# Designing a nanobody against a RelE/StbE toxin

The target is a bacterial mRNA interferase toxin of the RelE/StbE family, from a type II toxin-antitoxin system.

Target sequence: MSRPVPVYHRNFEKQLAKLPQKQRDKAIDAIEEFVSNPLRPSLRVHALKGKWSGYISISAGGDLRLHFKPVNGNKILFVAVGTHAQLYR

Starting nanobody, numbered sequentially rather than by an antibody scheme: QVQLVESGGGLVQPGGSLRLSCAASGFNIEDAKMIWVRQAPGKGPEWIAYIYLGLSINRDDSTKGRFTISRDNAKNTLYLQMTSLKPEDTALYYCARRRPRSYDYDYRGPGTQVTVSS

Structure prediction before any mutation:
Amino acid sequence: MSRPVPVYHRNFEKQLAKLPQKQRDKAIDAIEEFVSNPLRPSLRVHALKGKWSGYISISAGGDLRLHFKPVNGNKILFVAVGTHAQLYR
Amino acid sequence: QVQLVESGGGLVQPGGSLRLSCAASGFNIEDAKMIWVRQAPGKGPEWIAYIYLGLSINRDDSTKGRFTISRDNAKNTLYLQMTSLKPEDTALYYCARRRPRSYDYDYRGPGTQVTVSS
Repeated sequence: MSRPVPVYHRNFEKQLAKLPQKQRDKAIDAIEEFVSNPLRPSLRVHALKGKWSGYISISAGGDLRLHFKPVNGNKILFVAVGTHAQLYR
Repeated sequence: QVQLVESGGGLVQPGGSLRLSCAASGFNIEDAKMIWVRQAPGKGPEWIAYIYLGLSINRDDSTKGRFTISRDNAKNTLYLQMTSLKPEDTALYYCARRRPRSYDYDYRGPGTQVTVSS
């Protein structure tokens, strides 16, 4: 199984830096889990629609979500992180 | 064989700066979760910051904005840039490799002493 390679949009980095410490740790743990085993049910991996069409969501626990899209060369580009309310406004 | 060796510590006056290095061998730091930890006499270990999957995370509020973790993958070396040093920053500083999805680390270096005093 080809392992996806995470890369990060500047917006993702800015949003991550604003999270409380515990949520930052959870976000990185979720990325690690996805790279290792994307089928884990706790990640709640699903394709997004509407304004997020073309992106995929993963859960970092609670209502914390990460949005990414696949890009060339087995890379996955993380573009946003936040609570459901923050990401759906 | 995994080895981690820190350097760059020493005696510095308050307000000063130091850059600590952690040279790694036996594995690629690019693929690992790497942390800086400090331990002052009579206190437990304090996790300062870690770097993993291309992201840097500060764990300790008291050093946030003053200490910056980074790495150079070509040199297989982890860094801690320390600025605005205070006497309470006096401690043994060491780098460690953490097991994925764990608070435990499986290898650490012997550490480098940082002493901040007038």

Every structure and binding outcome here is a prediction from a computed model of the interface, not a measurement.

## Variant 1

In the binder, G54 grazes target Y8, while R101 forms a salt bridge with target E33 near the like-charged target R40. What follows from changing G to L at position 54 and R to I at position 101?

Result: The variant is a poorer predicted binder, with no reliable pose. Losing the salt bridge may outweigh any relief from repulsion, or leucine may crowd position 54.

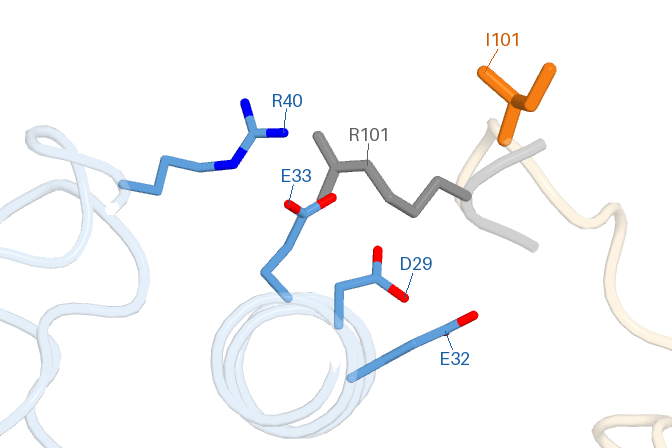
R to I at position 101 near target E33 and R40, with the old side chain gray, the new orange and target residues blue. Only one of the repeated predictions is pictured each time, with dashes for its possible hydrogen bonds; some don't hold up in repeat predictions, and the text doesn't count them.

## Variant 2

Binder Y52 rests against target E32, and binder R59 pairs with target D25. How do Y to E at position 52 and R to G at position 59 fare?

Result: The design ranks worse and cannot be placed confidently. Adding negative charge and removing positive charge probably suits this acidic patch poorly.

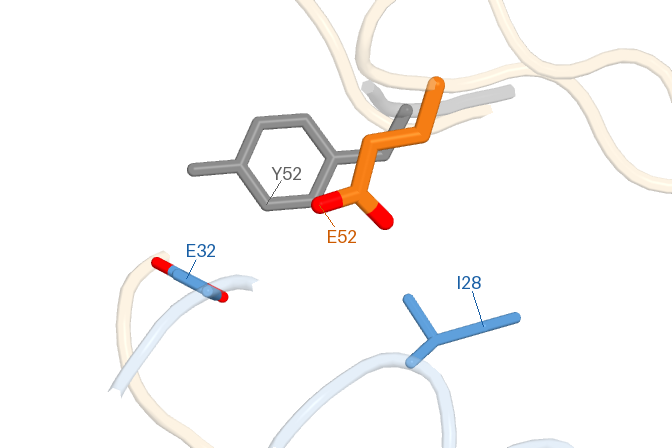
Y to E at position 52, beside target I28 and E32.

## Variant 3

In the binder's CDR1 loop, A32 makes no steady contact and K33 just reaches target D29. What about A to Y at position 32 and K to R at position 33?

Result: This is a better predicted binder and becomes the parent sequence. R33 forms salt bridges with target D29 and E32, while Y32 finds no steady partner. Arginine's broad charged tip, spanning both acids, is the likely reason, though neither change is tested alone.

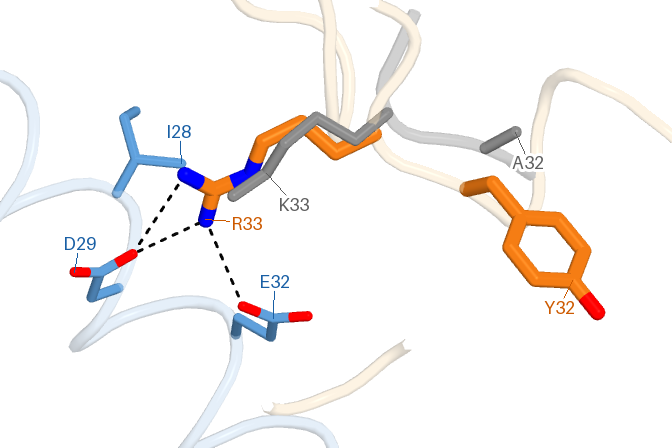
K to R at position 33 and A to Y at position 32, with target D29 and E32.

## Variant 4

Binder I29 has no lasting contact, R33 holds those two acids, and N58 has a backbone hydrogen bond with target R24. What comes of I to V at position 29, R to G at position 33 and N to F at position 58?

Result: It ranks far worse, without a dependable pose. Glycine cannot replace arginine's salt bridges, which plausibly explains part of the drop.

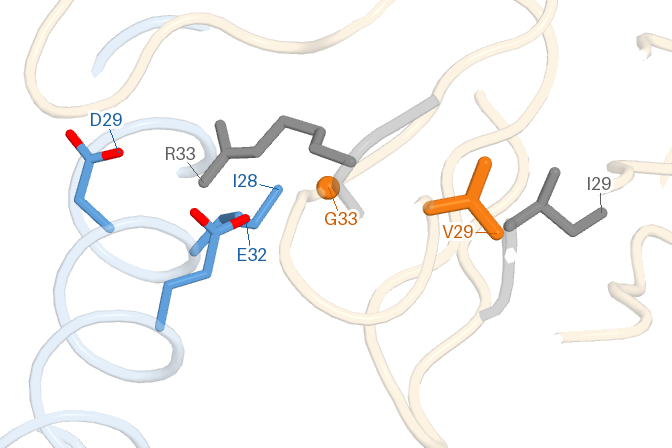
R to G at position 33 and I to V at position 29, with target D29 and E32.

## Variant 5

Binder L55, in CDR2, nestles among target Y8, L16 and I28, while Y103, in CDR3, has no steady partner. What do L to N at position 55 and Y to P at position 103 do?

Result: The variant is predicted to bind far worse, and its placement is uncertain. Polar asparagine probably mismatches the hydrophobic patch, and proline may distort CDR3.

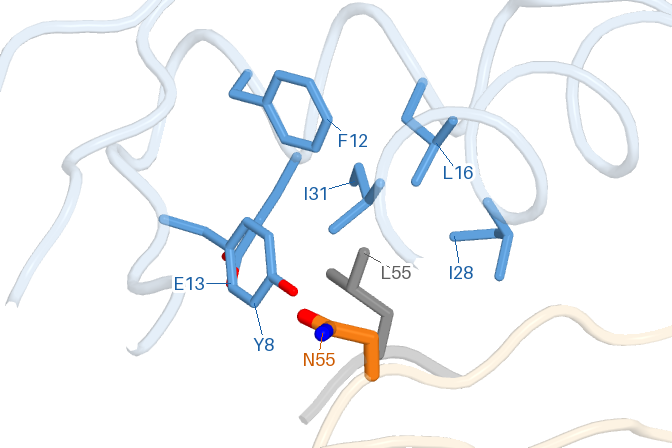
L to N at position 55, overlaid on the parent pose, among target Y8, L16 and I28.

## Variant 6

Binder Y50 contacts target D25 and I28, I57 leans on target L16 and I28, and R101 pairs with target E33. What if we change Y to N at position 50, I to M at position 57 and R to W at position 101?

Result: The design ranks far worse, and no trustworthy pose emerges. Packing and charge pairing could both suffer, so the cause stays unresolved.

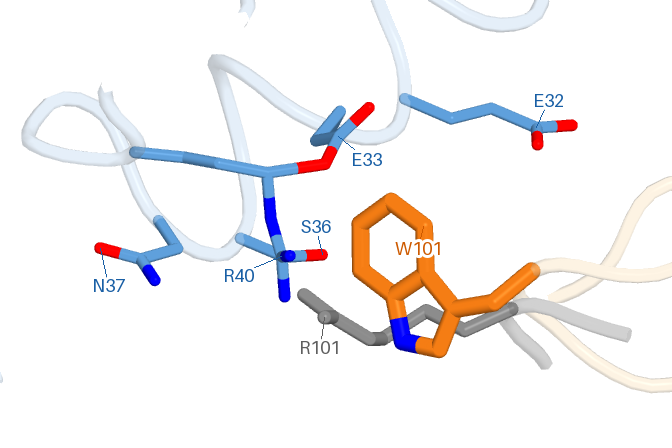
R to W at position 101, near target E33 and R40.

## Variant 7

Binder Y50 hydrogen-bonds to target D25 and lies against both it and target I28. How does Y to R at position 50 fare alone?

Result: It is a poorer predicted binder, lacking a reliable pose. Arginine could in principle pair with aspartate, so the outcome suggests that tyrosine's ring and hydroxyl matter more here than charge.

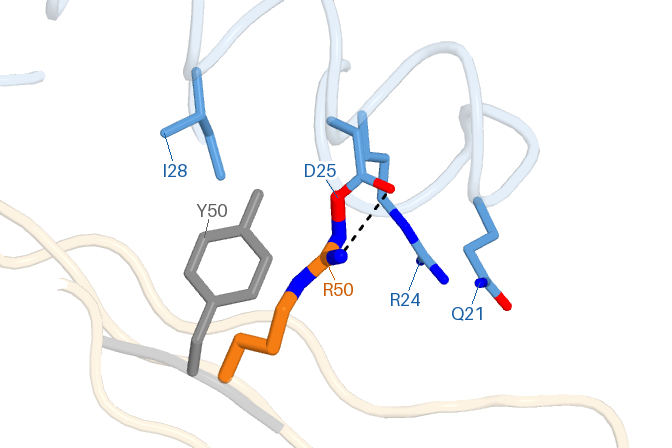
Y to R at position 50, near target R24, D25 and I28.

## Variant 8

Binder Y52 covers target I28 and hydrogen-bonds to target E32, while L55 occupies the hydrophobic patch. What happens with Y to R at position 52 and L to W at position 55?

Result: The pair ranks far worse, with no confident placement. Tryptophan may be too bulky for leucine's space, although the arginine could contribute.

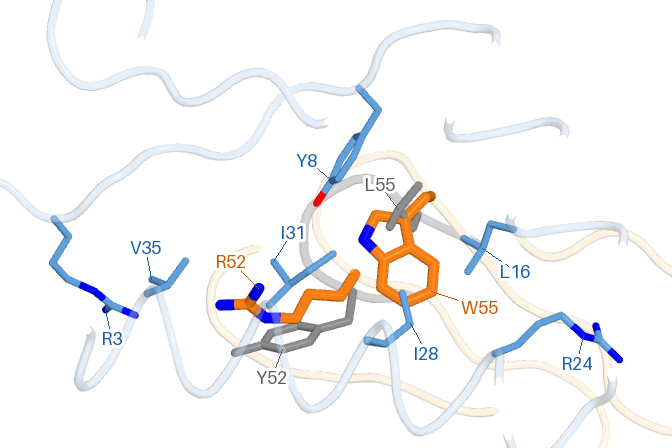
L to W at position 55 and Y to R at position 52, overlaid on the parent pose, with target Y8, L16 and I28.

## Variant 9

Binder G54 skims target Y8, and L55 and I57 both touch target L16 and I28. What about G to N at position 54, L to V at position 55 and I to M at position 57?

Result: This variant is predicted to bind far worse, and its pose is unresolved. Valine may be too short for the patch, and the loop may need glycine's flexibility.

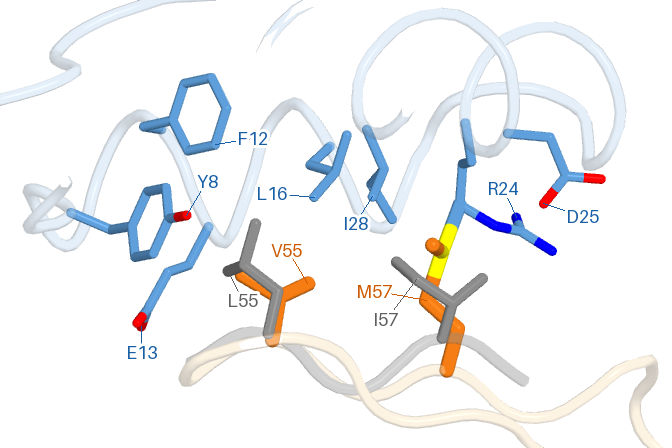
L to V at position 55 and I to M at position 57, with target Y8, L16 and I28.

## Variant 10

Binder I29 makes no steady contact with the target. What is the effect of I to F at position 29?

Result: It ranks better and becomes the parent sequence. F29 has no steady contact either, but binder R98 gains a salt bridge with target E32. Meanwhile, binder Y52 loses its hydrogen bond, and L53 its packing against target I31 and E32. The ring may reposition the loops, but the contacts do not clearly explain the gain.

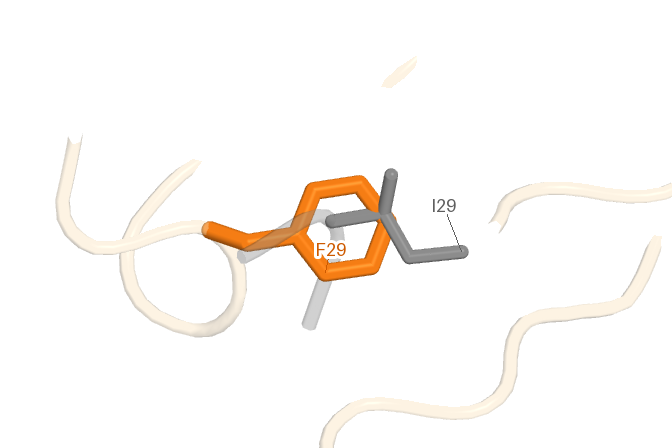
I to F at position 29, with no target residue close enough to draw.

## Variant 11

Binder Y52 lies against target I28 and E32, while R59 and R98 form salt bridges with target D25 and E32, respectively. How do Y to N at position 52, R to Y at position 59 and R to H at position 98 compare?

Result: The design is predicted to bind worse. N52 hydrogen-bonds to target E32 and Y59 to target D25, while H98 has no steady partner. Neutral hydrogen bonds apparently fail to make up for the salt bridges.

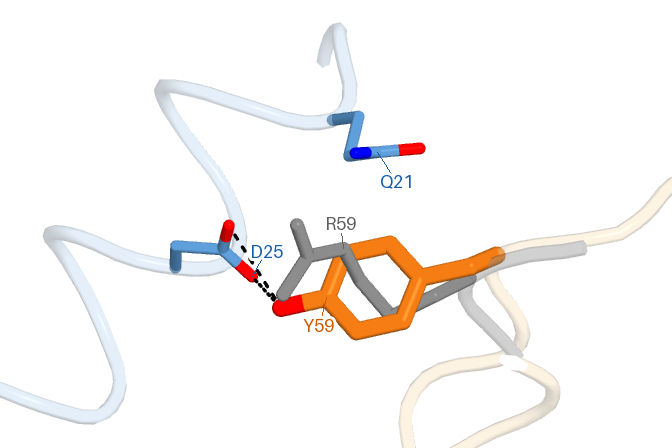
R to Y at position 59, beside target Q21 and D25.

## Variant 12

Binder Y32 has no lasting contact, R33 bridges target D29 and E32, and Y52 meets target I28 and E32. What follows from Y to A at position 32, R to Y at position 33 and Y to R at position 52?

Result: It ranks worse. R52 pairs with target E32, but Y33 makes no steady contact and binder R98 loses its salt bridge. Arginine seems more useful at position 33, where it reaches both acids.

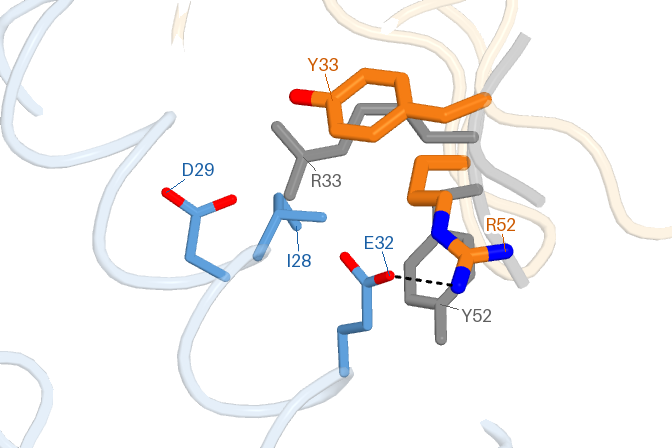
Y to R at position 52 and R to Y at position 33, with target I28, D29 and E32.

## Variant 13

Binder Y52 still meets target I28 and E32, I57 touches target L16, R24 and I28, and Y103 brushes target D29. What about Y to S at position 52, I to V at position 57 and Y to D at position 103?

Result: This better predicted binder becomes the parent sequence. S52 hydrogen-bonds to target E32, V57 rests on target R24, and D103 has no steady contact. Binder L53 regains its packing against target I31 and E32, perhaps because serine leaves it room, though no single change can be credited.

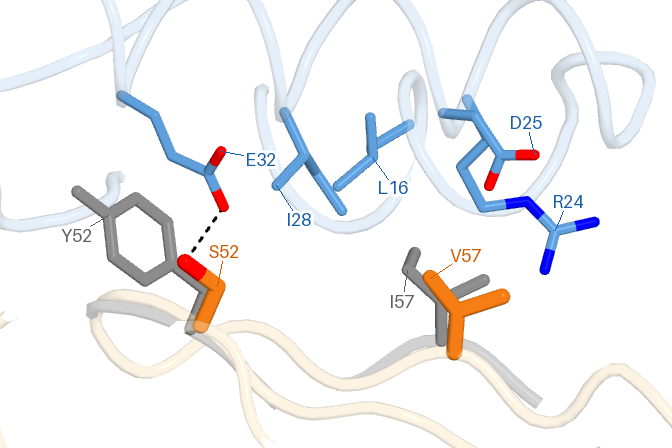
I to V at position 57 and Y to S at position 52, with target R24, I28 and E32.

## Variant 14

Binder L55 sits among target Y8, L16 and I28, while N58 and R59 now only graze target Q21. What do L to I at position 55, N to Y at position 58 and R to S at position 59 bring?

Result: The variant ranks far worse, with no dependable pose. Isoleucine branches closer to the backbone than leucine and may fit the patch poorly, although the other changes could share the blame.

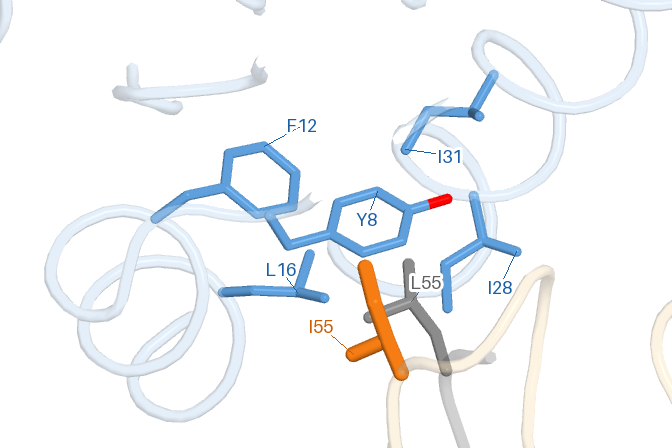
L to I at position 55, among target Y8, L16 and I28.

## Variant 15

Binder R59 makes only glancing contact with target Q21. What does R to T at position 59 do?

Result: It ranks about the same, so the parent sequence stays. T59 also just grazes target Q21, suggesting that this design does not depend on a charge here.

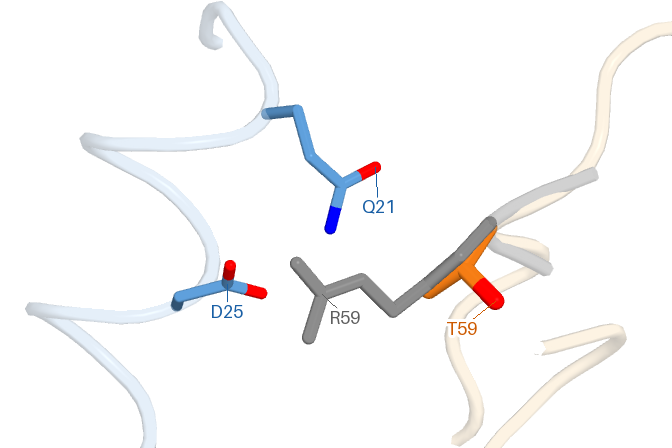
R to T at position 59, near target Q21 and D25.

## Variant 16

Binder L53 presses against target P6, I31 and E32, G54 skims target Y8, and L55 fills the hydrophobic patch. How do L to I at position 53, G to Y at position 54 and L to V at position 55 fare?

Result: The design is a far poorer predicted binder, and its pose shifts. I53 scarcely reaches target E32, Y54 lands on target R3, V35 and S36, and V55 moves to target I31 and E32. Binder D31 loses its salt bridge with target R3. The new contacts apparently cannot replace the leucines' original fit.

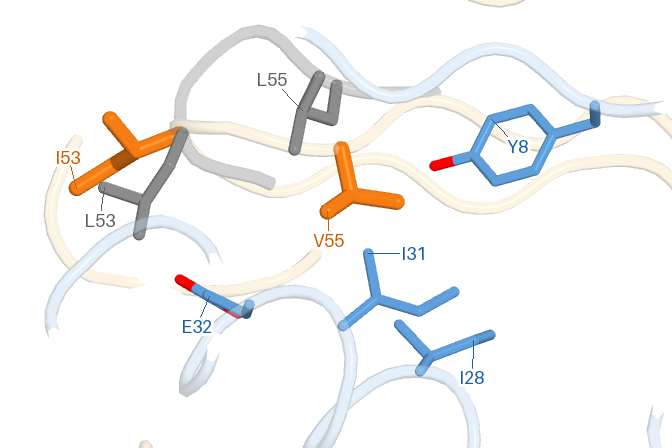
L to V at position 55 and L to I at position 53, with the parent overlaid on the new pose, near target Y8, I31 and E32.

## Variant 17

Binder S52 hydrogen-bonds to target E32, and L53 supplements its packing with a backbone hydrogen bond to target Y8. What happens with S to I at position 52 and L to Q at position 53?

Result: It is predicted to bind far worse. I52 touches target I28 and E32 without the hydrogen bond, and Q53 merely brushes target Y8. Polar glutamine is probably a poor substitute against nonpolar target P6 and I31.

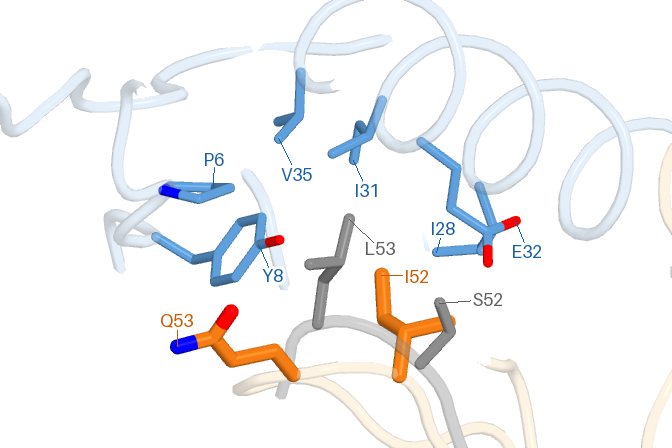
L to Q at position 53 and S to I at position 52, with target P6, Y8, I31 and E32.

## Variant 18

Binder S52 has its hydrogen bond to target E32, while N58 hardly reaches target Q21. What comes of S to Y at position 52 and N to P at position 58?

Result: The pair ranks far worse. Y52 lies against target I28 and E32, and P58 grazes target Q21 and R24. Binder L53 loses its packing against target I31 and E32, as does V57 against target R24. Tyrosine may displace its neighbor, and proline may strain the loop.

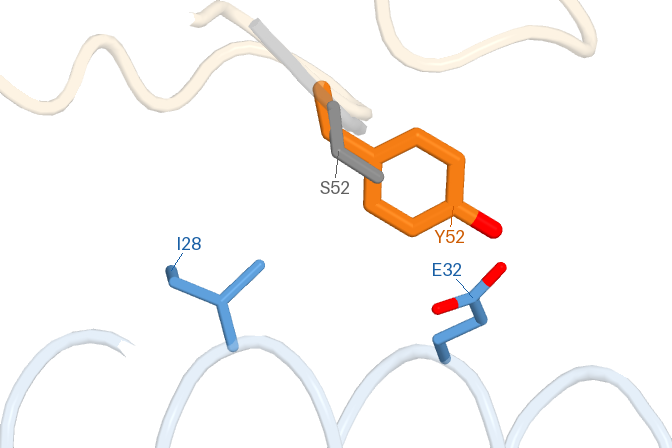
S to Y at position 52, beside target I28 and E32.

## Variant 19

Binder N28, in CDR1, has no steady target contact. What about N to T at position 28?

Result: Predicted binding is essentially unchanged, and the parent sequence is kept. T28 finds no partner either, and binder V57 loses its packing against target R24 at little apparent cost.

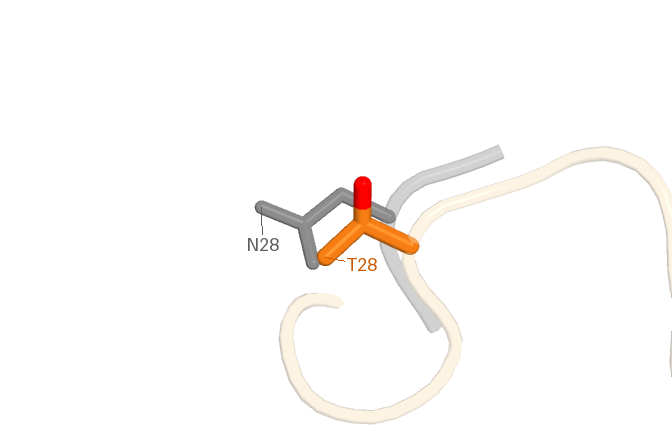
N to T at position 28, with no target residue near enough to show.

## What the predictions favor

Variant 13 is the best overall, carrying F29, Y32, R33, S52, V57 and D103. It ranks far better than the start, with a moderately confident predicted interface.

Final sequence: QVQLVESGGGLVQPGGSLRLSCAASGFNFEDYRMIWVRQAPGKGPEWIAYISLGLSVNRDDSTKGRFTISRDNAKNTLYLQMTSLKPEDTALYYCARRRPRSDDYDYRGPGTQVTVSS

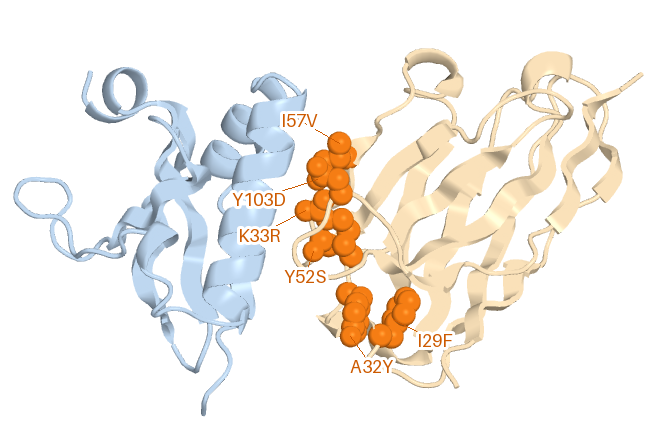
The final complex, with the target pale blue, the binder pale orange and side chains that differ from the start as orange spheres.

The predictions favor a hydrophobic center in CDR2: binder L53 against target P6 and I31, and L55 against target Y8, L16 and I28. Every variant replacing either leucine ranks far worse, although each also carries other changes. Beside them, binder Y50 offers a ring and a hydrogen bond to target D25, while the small, polar S52 reaches target E32.

Around that center, the target's acidic helix appears to favor well-placed arginines: binder R33 and R98 pair with target D29 and E32, and R101 lies against target E33. Binder D31 complements target R3, and F29 seems to help indirectly.

Binder positions 28 and 59 tolerate threonine in the final design. The predictions argue against reshaping the leucines or making them polar, removing the arginines that face target D29 and E32, or trading the ring at position 50 for a positive charge.